Mutating a minibinder against signal peptidase I

The target is signal peptidase I from Eubacteriales, possibly a single domain of it.

Target sequence: MEPSYHNMQLVVLNKIDRLYQLGDVIAFQCKELNSVLVKRIVAGEGDTAYIRNGTLYVNGVESLFYPPEAFLYSGLLEEPIQLGKGEYLVIGDNLSESRDSRYPEVGVVKTGTIIGKICR

Starting binder sequence: DKKDLKLFERLSKLFKEFAKEYIKKGGSKDKKEVARDFRKYLRKKGVSEKEIERFFSILEEKNLSLLMVDKEGGIDLGIN

In silico complex, binder last:
């Protein structure tokens, strides 16, 4: 396991803007991991998302946030997830190492857990 | 204002340098202690008290946090 300090990035978190949109990178509290996580919103309110043959689909359309066949692990997204109000799915940019909405301990992210958006 | 932007960018870069060393040494994860230790670091680097105070005022006024994020998306250190 590499020391994390060699791969760390400095980010600036804006805590005022509470309009969360597809593609936004957010910081949110994850109770199961007792940690704050930084992940990208790939699906939000009203969307249905799933991973099929390693490709993320949102509302039946291939997502543009990741290359096709990029997902070696589908997790919870092996089955379609329908999102309601204040509900989001998040995926990390490093797919092999990210603990994100594919995992039960993260799952669906609710608005009340979101701390802010990365502005840089 | 352009002075504030330059100050913020410069001190944010210093935070990145501070944080890498601070994390390596097993420094505190408590935000108040991190801020205190970062202020001490800035003084050691010759940053004036006026510049230090302005930097933290910018964080408060704009409701910003500085975070060090690993490639897994976890937060290793933060201030504000």
């Amino acid at each position: 396991m590499e020391p994390s300090y060699h791969n760390m990035q400095l980010v600036v978190l804006n805590k005022i803007d509470r309009l969360y949109q597809l593609g936004d990178v957010i910081a949110f509290q994850c109770k199961e991991l007792n940690s704050v996580l930084v992940k990208r919103i790939v699906a939000g309110e009203g969307d249905t998302a799933y991973i099929r043959n390693g490709t993320l689909y949102v509302n039946g359309v291939e997502s543009l946030f990741y290359p096709p066949e990029a997902f070696l692990y589908s997790g919870l997204l092996e089955e379609p997830i329908q999102l309601g109000k204040g509900e989001y799915l998040v995926i990390g940019d490093n797919l092999s190492e990210s603990r994100d909405s594919r995992y039960p301990e993260v799952g669906v992210v609710k608005t009340g857990t979101i701390i802010g958006k990365i502005c840089r | 204002d352009k002075k504030d932007l330059k100050l913020f960018e410069r001190l944010s870069k210093l935070f990145k340098e501070f944080a890498k060393e601070y994390i390596k040494k097993g420094g505190s994860k408590d935000k108040k202690e991190v801020a205190r230790d970062f202020r001490k670091y800035l003084r050691k680097k010759g940053v004036s008290e006026k510049e230090i105070e302005r930097f933290f005022s910018i964080l408060e006024e704009k409701n910003l946090s500085l975070l060090m994020v690993d490639k897994e998306g976890g937060i290793d250190l933060g201030i504000n």

All structures and binding outcomes here are computed predictions, not laboratory measurements.

The first design makes Phe15Leu and Ile23Tyr in the binder's first helix, and is predicted to bind far worse than the start. Phe15 originally rests on target Leu10, and Ile23 on target Met8. The mutant has no reliable pose, so shrinking one hydrophobic side chain, enlarging the other, or both may be responsible.

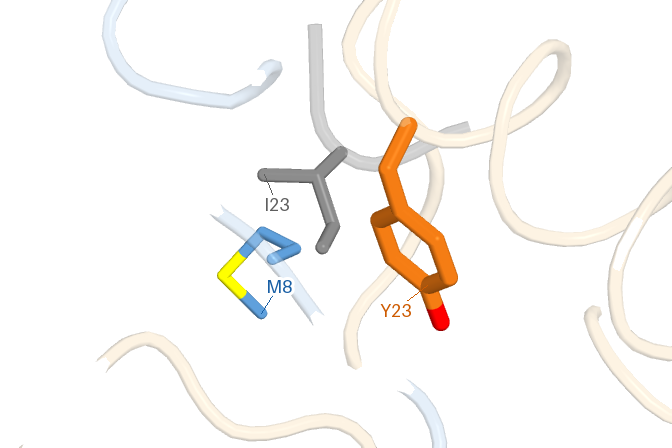
Ile23Tyr near target Met8, with the old side chain gray, the new one orange and target residues blue. Here and below, any dashes link polar atoms that lie close in one sampled model; the description keeps to bonds found in a majority of the models.

With Asp70Asn and Lys71Ser, the modelled interaction gets much stronger. Strand position 70 loses a negative charge and remains marginal to the interface. In the following loop, Ser71 trades the lysine's packing on target Asn7 for a hydrogen bond to target Glu97, while binder Glu72 stops packing on Glu97. Neither mutation can be credited separately, and both carry forward in the new running best.

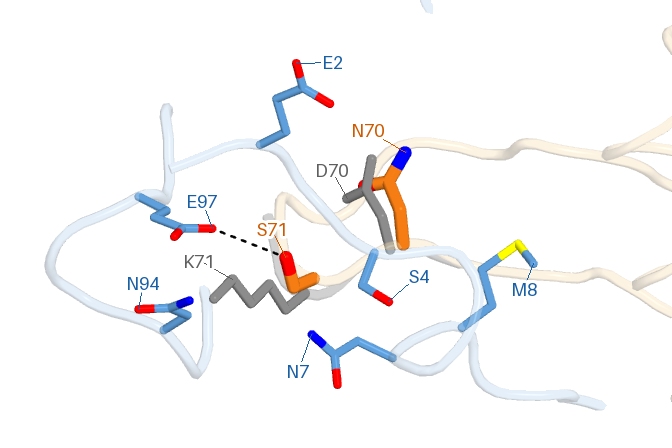
Lys71Ser and Asp70Asn with target Asn7, Met8, Asn94 and Glu97.

Phe8Lys together with Lys62Ile scores far below the running best. Binder Phe8, in the first helix, covers target Val12, a nonpolar contact that a charged lysine would probably serve poorly. Lys62, in the third helix, only grazes target Ile16. No dependable pose emerges to separate their effects.

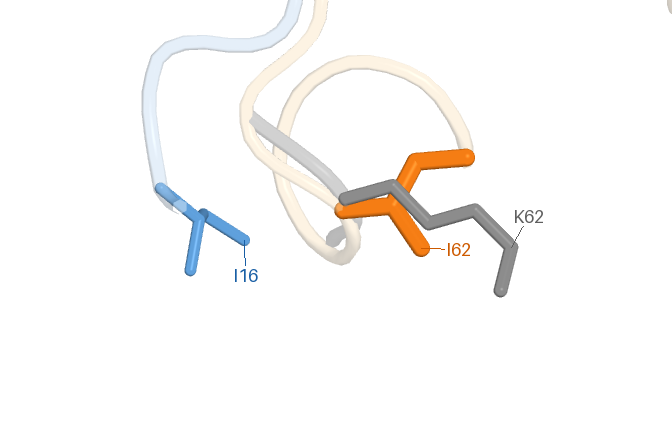
Lys62Ile near target Ile16.

Lys62Ile alone also has a strongly negative predicted effect, so the previous loss need not come from Phe8Lys. Isoleucine brushes target Ile16 just as lysine does, leaving the result unexplained by contacts. Its branched side chain may suit the binder's helix less well.

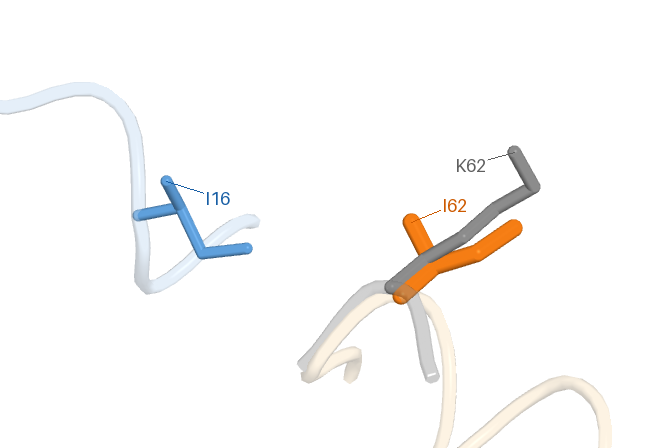
Lys62Ile beside target Ile16.

The design with Lys20Phe and Leu67Phe is expected to be a much weaker binder. Phe20, in the first helix, gains packing on target Tyr5 and Met8. On the binder's first strand, Phe67 keeps its backbone hydrogen bond to target Val11 and its packing on Leu13, but no longer packs on Val11. The ring may fit here less well than leucine, though Phe20 could also be at fault.

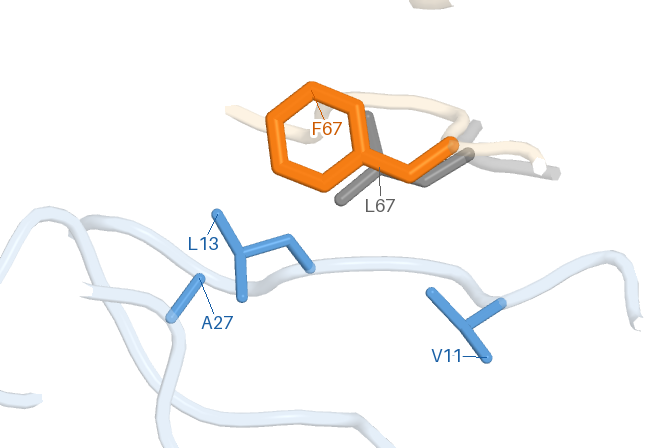
Leu67Phe with target Val11, Leu13 and Ala27.

Met68Glu makes the modelled interaction far weaker. This strand residue lies against target Met8 and Leu10 both before and after, and binder Leu66 even adds contact with Leu10. The likely cost is placing a carboxylate, which prefers water, against hydrophobic side chains.

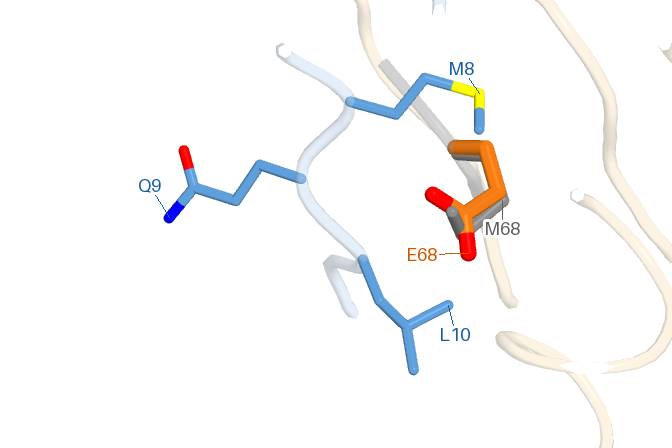
Met68Glu with target Met8, Gln9 and Leu10.

Gly74Glu is predicted to bind better. The loop glycine hardly reaches target Val36, whereas glutamate packs on target Leu37. Nearby, binder Ile75 gains backbone pairing with Val36, Ser71 gains a backbone hydrogen bond to target Asn94, and Glu72 packs on Glu97 again. Replacing flexible glycine may settle the whole loop. Glu74 joins the running best.

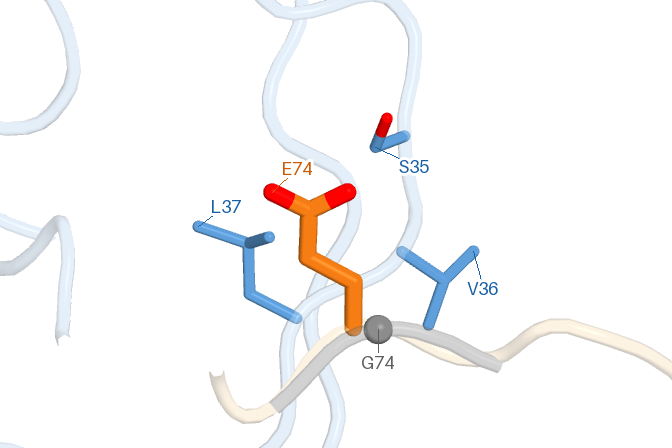
Gly74Glu with target Ser35, Val36 and Leu37.

Glu72Ile with Asn80Phe scores below the running best. Ile72 removes a negative charge near target Glu97 and retains the loop's backbone hydrogen bond to target Lys39. However, the binder's terminal residue, now Phe80, loses its backbone bond to target Lys15, and Ser71 loses its bond to Asn94. These losses may outweigh any relief from repulsion.

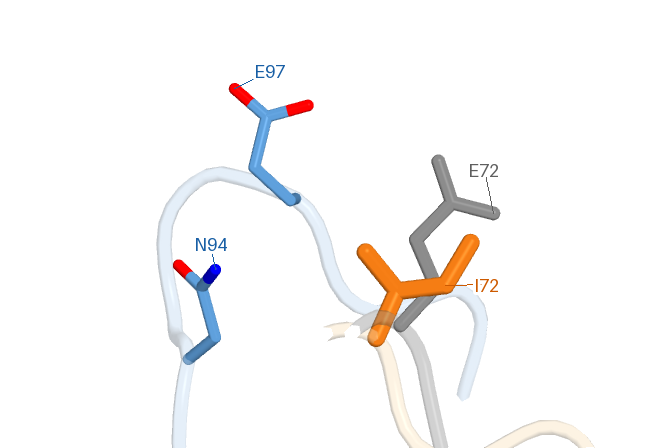
Glu72Ile with target Asn94 and Glu97.

For Lys62Phe plus Leu66Ile, the predicted effect is strongly negative. Phe62 still only skims target Ile16. On the strand, Ile66 packs on target Leu10 instead of Val12, and the bond from Ser71 to Asn94 disappears. The shifted packing may matter, but a hydrophobic residue at binder position 62 has already proved costly alone.

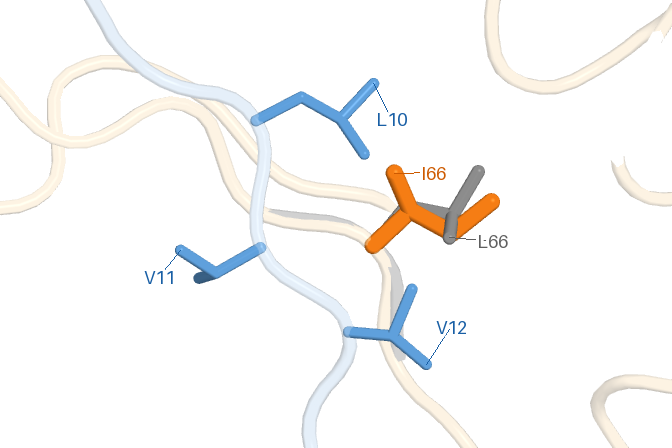
Leu66Ile with target Leu10, Val11 and Val12.

Ile75Val and Gly78Ala together are predicted to bind better. The smaller Val75 keeps its backbone pairing and packing with target Val36 but lets go of Val38, while binder Val69 stops packing on target Val11. Position 78, in the second strand, has no lasting target contact with either residue. The contacts do not explain the gain, although alanine might stiffen the binder. Both mutations enter the running best.

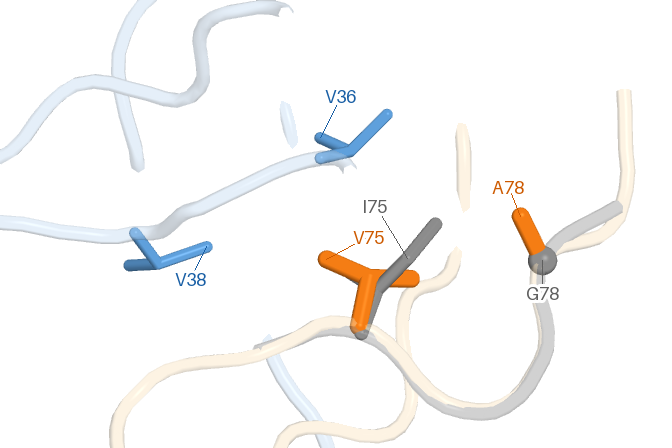
Ile75Val and Gly78Ala with target Val36 and Val38.

Asn63Glu with Ser71His leaves the modelled interaction about the same. Loop residue Glu63 preserves the backbone bond to target Lys15 and packing on Ile16, but stops packing on Lys15. His71 packs against target Glu97 instead of hydrogen bonding to it, suggesting that serine's bond is replaceable. Neither mutation is kept.

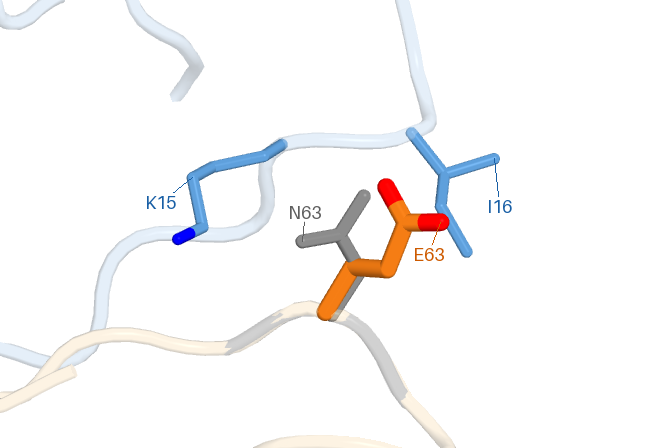
Asn63Glu with target Lys15 and Ile16.

Combining Glu74Trp and Val75Thr gives what is expected to be a far weaker binder. Trp74 spreads over target Leu33, Ser35 and Leu37, and Thr75 adds a hydrogen bond to the Val36 backbone. Yet binder Ser71 loses its bonds to both Asn94 and Glu97. The local gains may come at the price of displacing the loop.

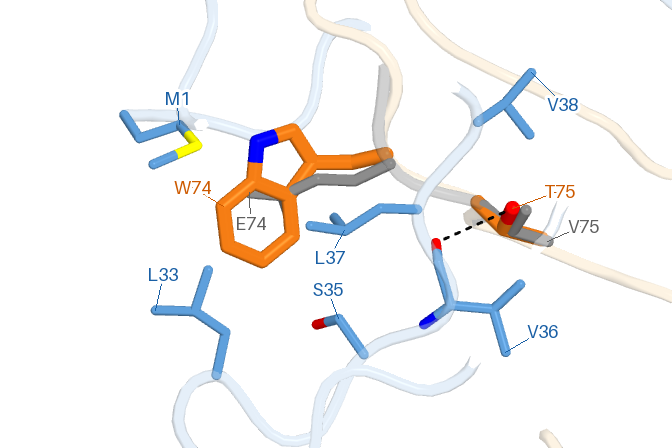
Glu74Trp and Val75Thr with target Leu33, Ser35, Val36 and Leu37.

Leu66Tyr with Val75Phe scores far below the running best. Aromatic rings replace the aliphatic side chains that sit on target Val12 and Val36, respectively. Crowding at either site is plausible, but the predicted pose is too uncertain to tell.

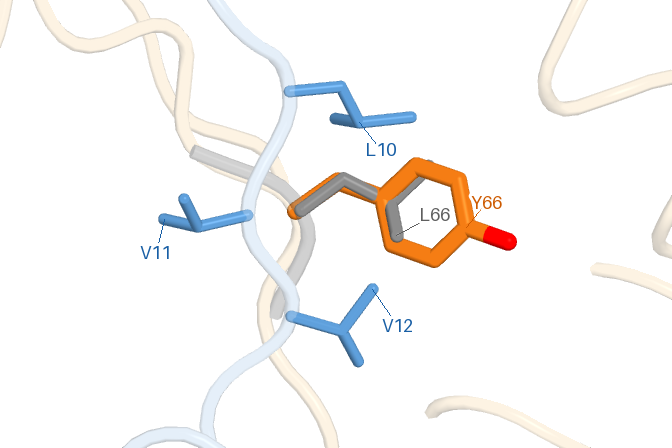
Leu66Tyr with target Leu10, Val11 and Val12.

Lys20Arg and Glu72His are predicted to bind about as well as the running best, and are not carried forward. Arg20 stays at the fringe of the interface. His72 removes the like-charge pairing with target Glu97 and hydrogen bonds to its backbone, while Ser71 loses its bond to Asn94. These changes may offset each other.

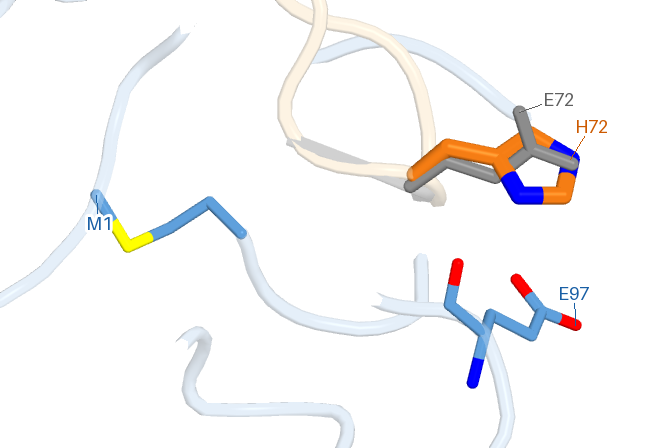
Glu72His with target Met1 and Glu97.

With Leu64Ala and Glu72Ser, the modelled interaction gets weaker. Ser72 keeps the backbone bond to target Lys39 and packing on Glu97. On the strand, alanine is too short to reproduce leucine's packing on target Val12 and Asn14, and binder Asn80 loses its bond to Lys15. The lost packing is a plausible cause, though it is not isolated.

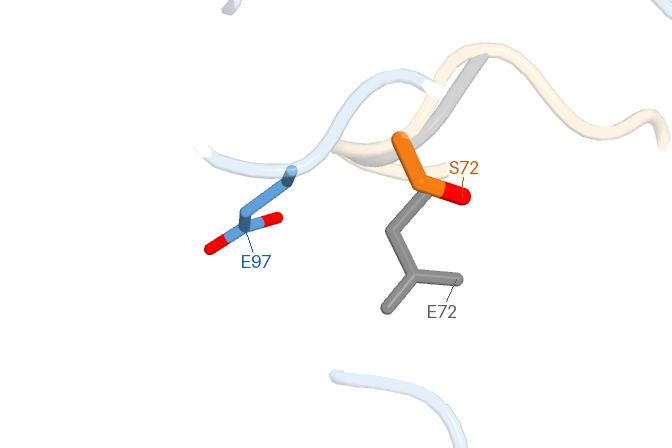
Glu72Ser beside target Glu97.

Val69Pro plus Glu72Lys is predicted to bind much worse. Lys72 brings an opposite charge to target Glu97 but forms no salt bridge. Pro69 packs on target Val11 and Val38, but proline lacks an amide hydrogen, and the strand's backbone pairing with target Gln9 vanishes, which may explain the drop. Binder Asp76 also leaves target Met8.

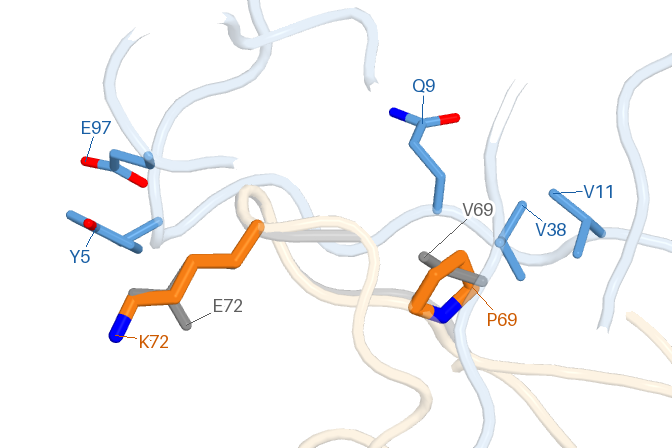
Glu72Lys and Val69Pro with target Gln9, Val11, Val38 and Glu97.

Ser71Tyr with Gly73Glu scores about level with the running best, so neither is retained. Tyr71 packs on target Ser4 and Glu97, giving up the hydrogen bond to Glu97. Glu73 keeps the backbone pairing with target Val38 and adds a salt bridge to Lys39, along with hydrogen bonds to Ser98 and the backbones of Asp93 and Asn94. Repulsion from Asp93 and the cost of shedding water may cancel these gains.

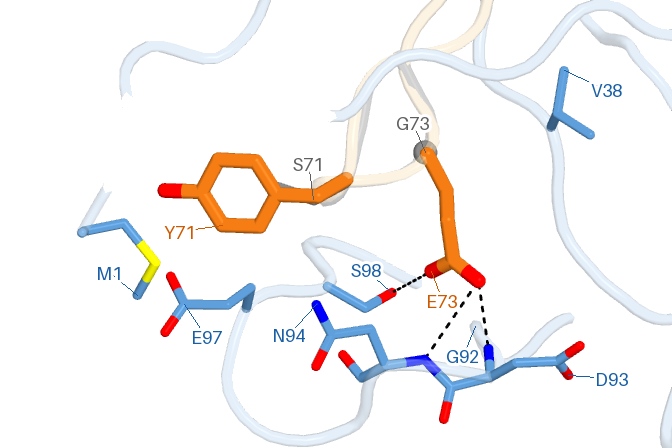
Gly73Glu and Ser71Tyr with target Val38, Asp93, Asn94, Glu97 and Ser98.

The best design overall carries Asp70Asn, Lys71Ser, Gly74Glu, Ile75Val and Gly78Ala. It is predicted to bind far better than the start, with a confidently modelled interface.

Final binder sequence: DKKDLKLFERLSKLFKEFAKEYIKKGGSKDKKEVARDFRKYLRKKGVSEKEIERFFSILEEKNLSLLMVNSEGEVDLAIN

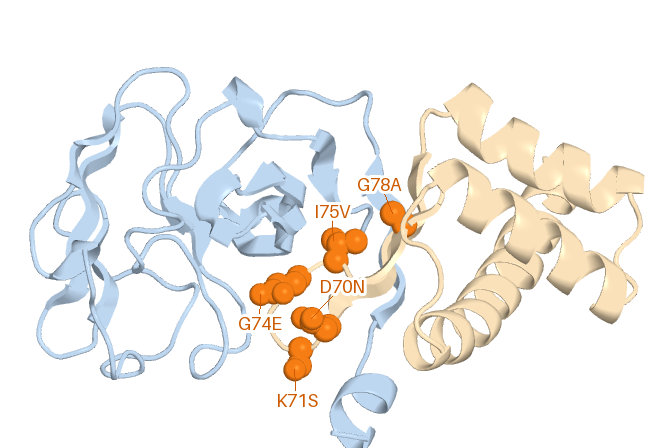
The final complex, with the target pale blue, the binder pale orange and side chains that differ from the start as orange spheres.

The predictions favor a binder whose residues 63 to 69 pair backbone to backbone with target Lys15, Leu13, Val11 and Gln9. Hydrophobic side chains cover the target's Met8 to Leu13 stretch: binder Leu64, Leu66, Leu67 and Met68 from the strand, and Phe8, Phe15 and Ile23 from the helix. A negative charge at 68 and isoleucine at 62 are each unfavorable alone. Evidence from paired mutations also argues against alanine at 64, rings at 66 or 67, and proline at 69.

In the binder's loop, the predictions favor preserving backbone bonds to target Val36, Val38 and Lys39, with glutamate at 74 against Leu37 and a compact valine at 75 against Val36. Asn70 with Ser71, and Ala78 with Val75, are favored as pairs. Positions 71 to 73 appear to accept several side chains, but extra contacts or removing the charge clash with target Glu97 do not by themselves promise stronger predicted binding.